Q: The target is the probable endolytic peptidoglycan transglycosylase RlpA from Chitinophagaceae.

Target sequence: MKTFFRFFLMVLLVLVTRVQAQEPAASAMPEIKTFFGMASYYAEKFKGRKTANGDVYDPGNLTAACNVLPLGTWIRVTNLKNQKVVVVRTNDRLHPKMNRLVDLSGTAAKILGYANAGLTRVKVEVLGRKSPADN

Starting minibinder sequence: EKYYFSNGFFFDEDDFDDEEDRKFYEQINEFLKQNMTEEDFEKLKSFKELDPETFAAKKGEFSKILDDVLTKMYDQ

Structure prediction before any mutation:
């Protein structure tokens, strides 16, 4: 009985460790669904400028600039200071020297309640490329 | 599962508070190198040196290079 248990346990441990090591090491980059970082928002002077996806920046739309996601990605942004939430779509890029995760549209920043502060810490959750209906 | 960004750009060695963030950036940089030409990778890195107005004029080019690679990363 002890000999069978040791043999079974050894085989199980080897299989588990090899399987885990195989998948993460050999596959493509892990899918990133949650980010934490600083958020700012567009200055008024940018109204009417073209975004990276070809849109015209409108402060009244719920949009974001971000360099770590494909354009057209829906994200849920949570202001970690007050727990307010907004859903926006990425349509623009940041200068690569900027020290921010996202820049939100003016209306999105007002909804999140940090427009006066100018900056806040946020959680960004990736919702996907399709418009979120519910969930 | 989840990753923390302090807003470092993928291509630079920045000061990271967390070793997992540092390793994550290294993995992204390796993915980018493997999925684009060396010329495109160096061009993408060169955008850091542009002043804001020059970047704004070339943002479409920056975004096209970046979006092509990010689509491979996130949509697959």
């Amino acid at each position: 009985m002890k000999t069978f248990f040791r043999f079974f346990l050894m085989v199980l441990l080897v299989l588990v460790t090899r399987v885990q090591a195989q998948e993460p090491a050999a596959s493509a980059m892990p899918e990133i669904k949650t980010f934490f970082g600083m958020a700012s928002y567009y200055a008024e002077k940018f109204k009417g400028r073209k975004t990276a996806n070809g849109d015209v920046y409108d402060p009244g739309n719920l949009t974001a600039a971000c360099n770590v996601l494909p354009l057209g990605t829906w994200i849920r942004v949570t202001n970690l200071k007050n727990q307010k939430v907004v859903v926006v779509r990425t349509n623009d890029r940041l200068h690569p020297k900027m020290n921010r995760l996202v820049d939100l549209s003016g209306t999105a920043a007002k909804i999140l309640g940090y427009a006066n502060a100018g900056l806040t810490r946020v959680k960004v959750e990736v919702l996907g490329r399709k418009s979120p209906a519910d969930n | 599962e989840k990753y923390y960004f302090s807003n470092g750009f993928f291509f630079d060695e920045d000061d990271f508070d967390d070793e997992e963030d540092r390793k994550f950036y290294e993995q992204i940089n390796e993915f980018l190198k493997q999925n684009m030409t060396e010329e495109d990778f160096e061009k993408l890195k060169s955008f850091k040196e542009l002043d804001p107005e020059t970047f704004a004029a070339k943002k479409g080019e920056f975004s096209k290079i970046l979006d092509d690679v990010l689509t491979k990363m996130y949509d697959q």

A: All structures and outcomes here are computational: a prediction, not an assay, decides each verdict.

Q: Would G to E at position 60 strengthen the binder's grip on the target?

A: No, predicted binding stays roughly where it was. The glycine, in helix 4, has no steady contact, while glutamate forms a salt bridge with target K50. Exposed charge pairs often add little, perhaps the case here.

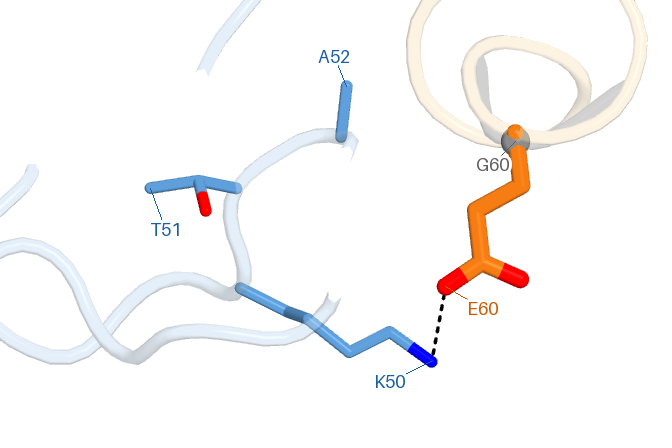
G to E at position 60 near target K50, T51 and A52, with the old residue gray, the new orange and the target's residues blue. In every panel, a dashed line is a polar contact in that particular model; the description keeps to bonds found in a majority of the models.

Q: If we swap in F to Q at position 9, Y to H at 74 and D to E at 75, does the binder hold on any differently?

A: Not really; the predicted hold is the same. Histidine keeps tyrosine's hydrogen bond to the target's V68 backbone and its packing against L69 and P70, suggesting either ring serves. Binder position 75 loses its salt bridge to target R129, and position 9 has little contact to lose.

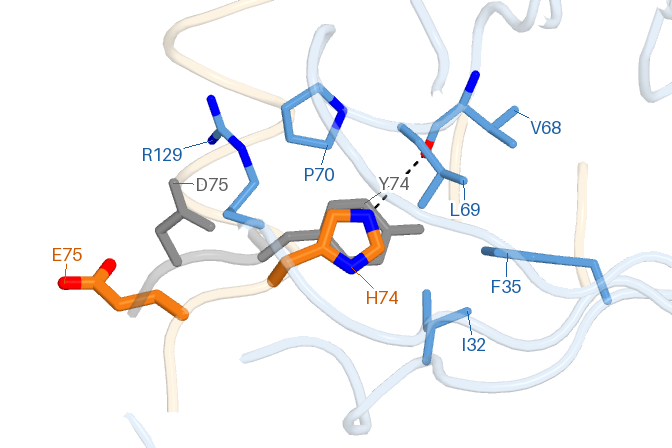
Y to H at position 74 and D to E at 75, with target V68, L69, P70 and R129.

Q: Would swapping the baseline for the variant with F to Q at position 55 improve our hit?

A: No, it is a large predicted setback. This helix 4 phenylalanine lies against the target's L94, H95 and P96 loop. Glutamine hydrogen-bonds to H95 but misses the other two, the pose shifts, and binder L50 loses its backbone hydrogen bond to target H95. The loop seems to need a broad nonpolar face.

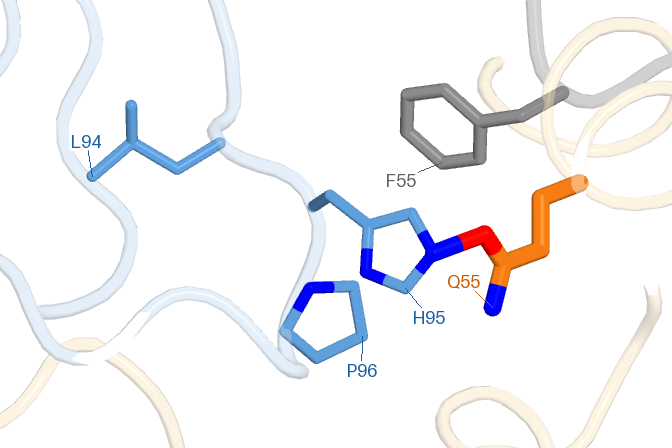
F to Q at position 55, with target L94, H95 and P96.

Q: True or false: K to E at position 48 makes this a weaker binder.

A: False; its computed binding barely changes, although the pose moves. In helix 3, glutamate rests against target P96 as lysine does and also reaches K97, so charge seems to matter little here.

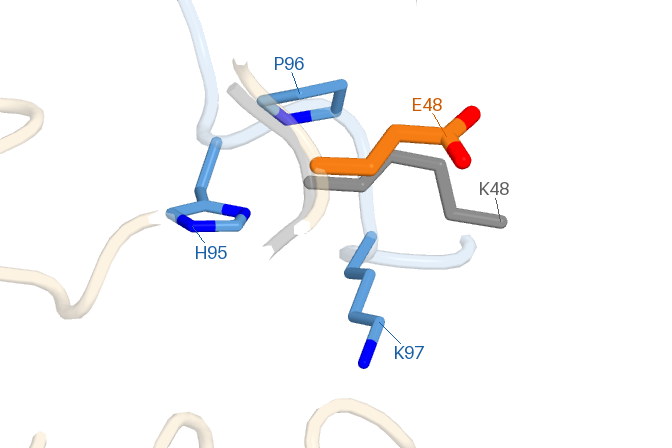
K to E at position 48, with target H95, P96 and K97.

Q: Would Y to K at position 4 strengthen the grip?

A: Yes, it strengthens predicted binding and becomes the baseline. The helix 1 tyrosine leans on target F36, whereas lysine has no steady partner. The binder resettles: its F5 and N7 give up hydrogen bonds to the target backbone, while its F24, I28 and T71 meet target F35, V68 and P70 respectively. The gain probably comes from this new seating.

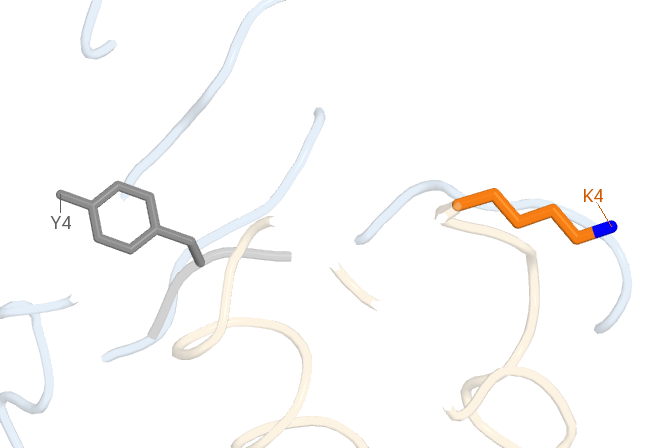
Y to K at position 4, with the old binder laid onto the new pose.

Q: With F to L at position 24, does the binder hold on any differently?

A: Not really, by the prediction. In helix 2, leucine keeps the ring's contacts with target I32 and F35 but loses V68. Binder I28 picks up target F35, which may compensate.

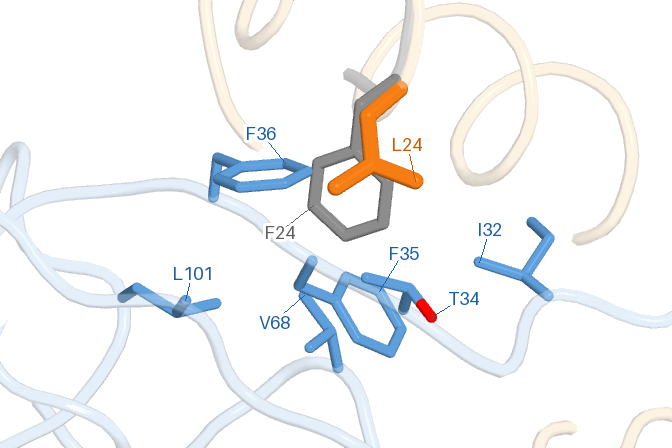
F to L at position 24, with target I32, F35 and V68.

Q: Would combining F to L at position 24, D to Y at 51 and L to S at 70 improve on the baseline?

A: No, it is a severe predicted setback, with no reliable pose from which to read new contacts. The mutation at 24 is tolerated alone, and binder D51 only grazes target H95. Binder L70 covers target V68, L69 and P70, a nonpolar patch ill suited to serine, so that mutation is the likeliest cause, though it is not isolated.

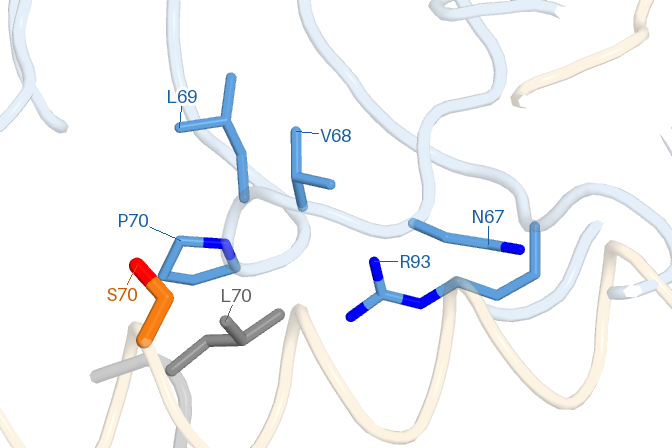
L to S at position 70, laid onto the earlier pose, with target V68, L69 and P70.

Q: True or false: N to L at position 7, D to E at 18 and S to F at 63 make a weaker binder.

A: True, it is predicted to be much weaker. Binder S63 hydrogen-bonds to target R93; phenylalanine instead presses against A52 and R93, and the pose shifts, parting binder F55 from target L94. Crowding is plausible, but binder position 18 also loses its salt bridge to target R121. Position 7 has no steady contact either way.

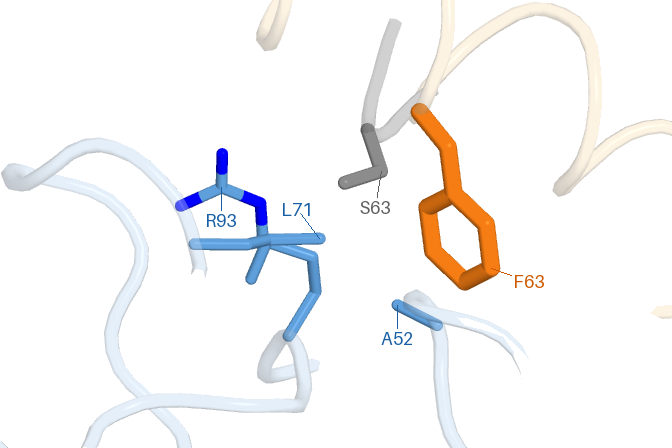
S to F at position 63, with target A52, L71 and R93.

Q: Would E to S at position 19, K to R at 48 and E to Y at 53 strengthen the grip?

A: No, modelled binding stays about level. Arginine keeps target P96 and adds K97, while binder position 19 stays off the interface. Tyrosine at 53 gives up a salt bridge to target R49, which therefore looks dispensable.

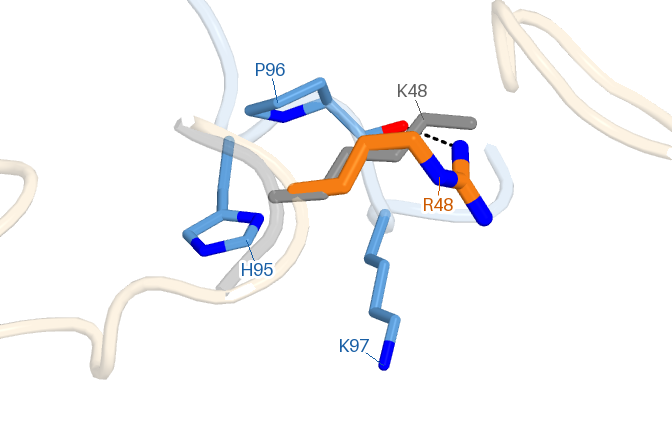
K to R at position 48, with target H95, P96 and K97.

Q: If we swap in F to S at position 47, does the hold change?

A: Not really; it is expected to match the baseline. Both side chains, in helix 3, only brush target H95 and P96. Binder F62 loses its packing against target N67, R93 and P96, and the contacts don't explain why that costs so little.

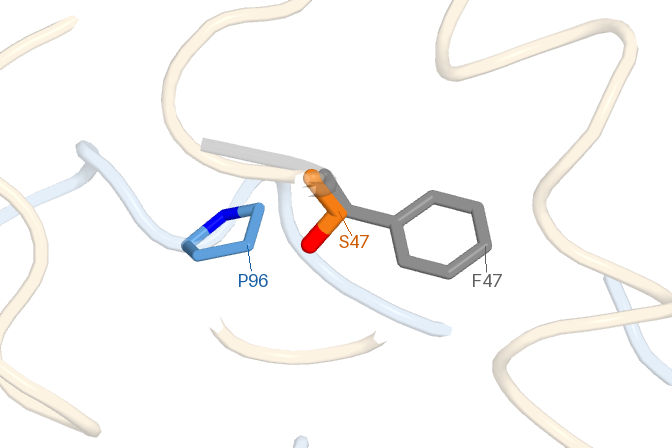
F to S at position 47, with target P96.

Q: Would the variant with S to D at position 63, D to I at 67 and M to K at 73 improve our hit?

A: No, it is a major predicted setback, and the binder cannot be placed with confidence. In the baseline, binder D67 pairs with target R93 and hydrogen-bonds to the target's L71 backbone, and an isoleucine side chain can do neither. Binder S63 also engages R93, and binder M73 touches target I32, so the blame may be shared.

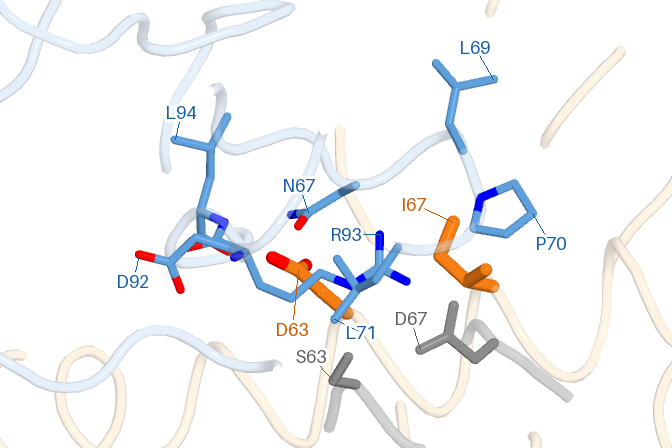
D to I at position 67 and S to D at 63, laid onto the earlier pose, with target L71 and R93.

Q: True or false: D to E at position 21, G to E at 60 and Y to W at 74 weaken the binder.

A: False, it becomes a stronger binder in the prediction, and all three mutations join the baseline. Tyrosine at 74 touches target K33 and P70; the larger tryptophan adds F35, L69, V126 and a hydrogen bond to the V68 backbone. Binder E21 keeps the salt bridge to target R121 and also reaches F36. Binder E60 gains a salt bridge to target K50, but that mutation alone is neutral in the starting design, so the added packing is the likelier source.

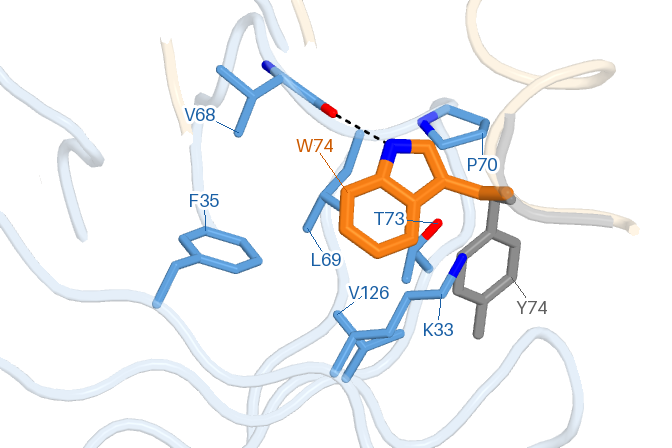
Y to W at position 74, with target K33, F35, V68, L69, P70 and V126.

Q: Would G to D at position 8 strengthen the grip?

A: No, computed binding stays roughly where it was. This binder loop position makes no lasting target contact with either residue.

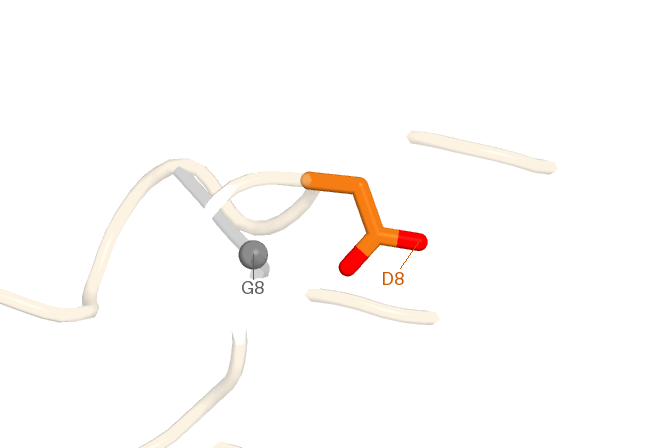
G to D at position 8, with the old binder laid onto the new pose.

Q: If we swap in F to N at position 9, N to D at 29 and T to I at 71, is the hold any different?

A: Not really; the prediction is much as before. Binder positions 9 and 29 stay clear of the target. Isoleucine settles against target P70, which threonine only skims, apparently too small an addition to matter.

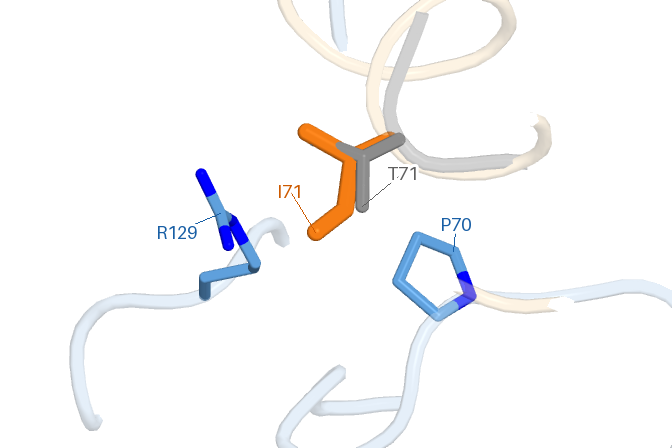
T to I at position 71, with target P70 and R129.

Q: Would F to V at position 24, F to N at 62 and S to W at 63 improve on the baseline?

A: No, predicted binding falls sharply. Valine trades target F35 and V68 for F36, and asparagine loses the ring's contacts with target N67, R93 and P96. Tryptophan lies against target R93, L94 and P96 in a shifted pose, with binder F55 again losing L94. That fits crowding at 63, though the three effects cannot be separated.

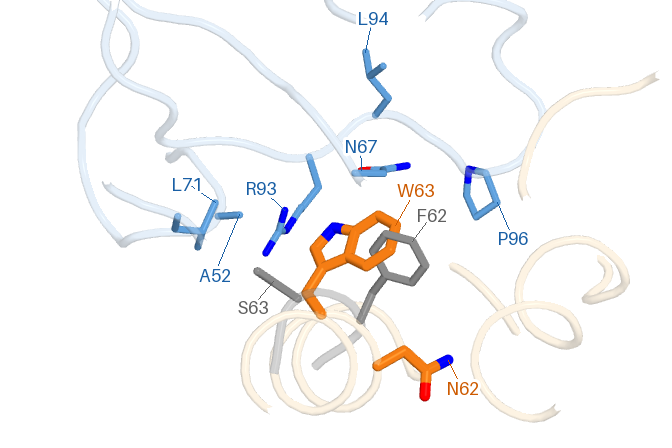
S to W at position 63 and F to N at 62, with target N67, R93, L94 and P96.

Q: True or false: K to R at position 48, E to R at 60 and L to Y at 70 make a weaker binder.

A: True, it is modelled as weaker. Binder position 48 keeps its contacts, but arginine at 60 loses the salt bridge to target K50, touching A52 instead, and may be repelled by that lysine. Tyrosine keeps leucine's partners and hydrogen-bonds to the target's N67 backbone, while binder L66 loses N67. Either the charge reversal or the extra bulk could be responsible.

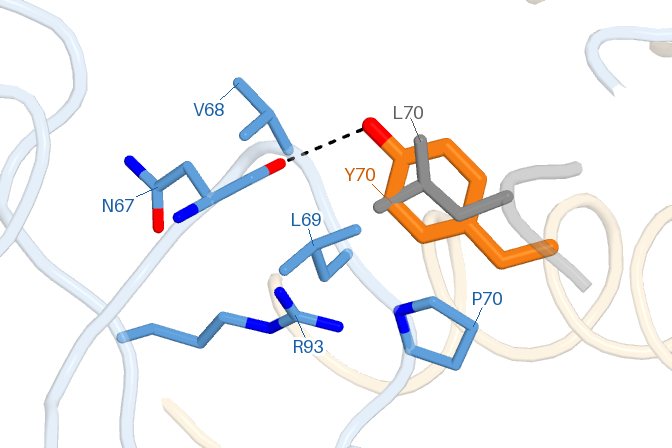
L to Y at position 70, with target N67, V68, L69 and P70.

Q: Would L to I at position 66 strengthen the grip?

A: No, it weakens the predicted grip. This helix 4 leucine spans target N67 and R93, whereas isoleucine, branching nearer the backbone, reaches only R93. Binder F24 and Y25 also lose target V68, and binder D18 loses target R121. Shape appears to matter here as well as hydrophobicity.

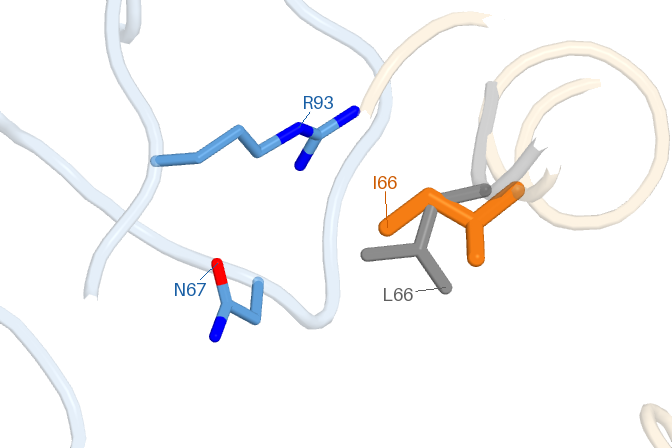
L to I at position 66, with target N67 and R93.

Q: With S to A at position 63, does the binder hold on any differently?

A: Not really; the computed hold is unchanged. Alanine gives up the hydrogen bond to target R93 and only lightly meets A52, L71 and R93. Serine's small size therefore seems more important than its hydroxyl.

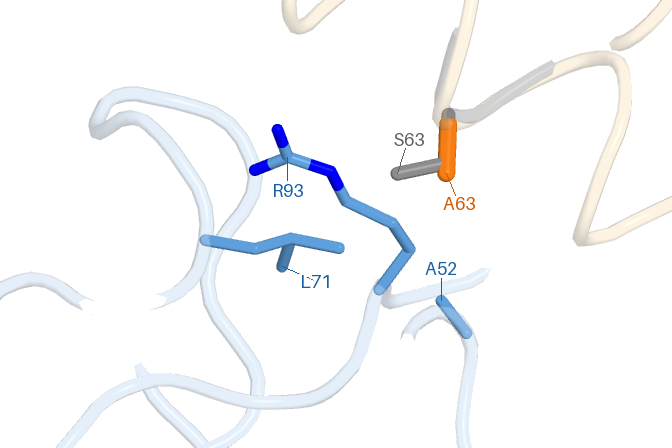
S to A at position 63, the old binder laid onto the new pose, with target A52, L71 and R93.

Q: Would the variant with F to I at position 11, K to Y at 59 and E to R at 60 improve our hit?

A: No, it is a large predicted setback. Tyrosine keeps lysine's packing and hydrogen-bonds to target D92 and the R93 backbone, but cannot keep the salt bridge to D92. Arginine loses the bridge to target K50, and in the shifted pose binder E21 loses target R121. Binder position 11 has no steady contact, so the broken charge pairs are the probable cause.

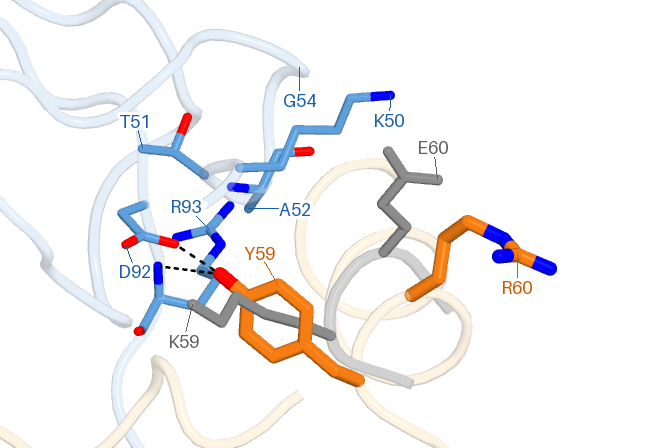
K to Y at position 59 and E to R at 60, with target K50, A52, D92 and R93.

Q: Which design comes out best overall?

A: The one carrying Y to K at position 4, D to E at 21, G to E at 60 and Y to W at 74. It is predicted to bind far better than the start, with a confidently modelled interface.

Final sequence: EKYKFSNGFFFDEDDFDDEEERKFYEQINEFLKQNMTEEDFEKLKSFKELDPETFAAKKEEFSKILDDVLTKMWDQ

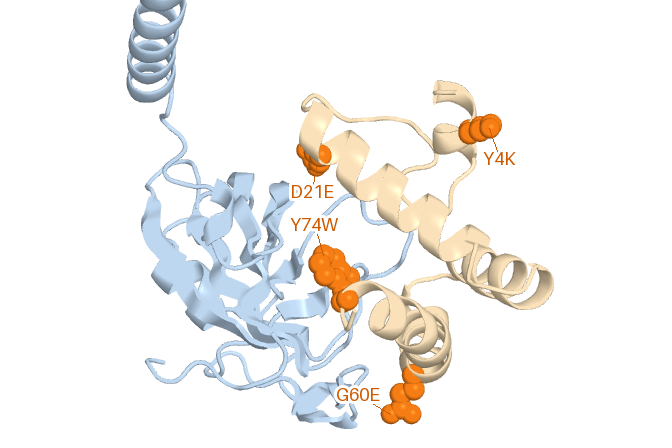
The final complex, with the target pale blue, the binder pale orange and side chains that differ from the start as orange spheres.

Q: What does this target want from a binder?

A: The predictions favor nonpolar side chains along helix 4, fitted to two target loops: binder F55 against target L94 to P96, binder L66 across target N67 and R93, and binder L70 over target V68 to P70. Tryptophan at 74 probably helps by extending that surface, and helix 2 adds phenylalanine or leucine at 24 against target F35.

They also favor a small residue at 63 and complementary charges: binder D67 with target R93, binder K59 with target D92, binder E60 with target K50, and acids at 18 and 21 with target R121. Support for these pairs comes mostly from combined mutations.

The predictions argue against glutamine at 55 and isoleucine at 66 and, less directly, against bulk at 63, serine or tyrosine at 70, arginine at 60 and removing the charge at 59 or 67. Positions 8, 9, 47 and 48 tolerate the changes tried, and helix 1's starting contacts need not be preserved.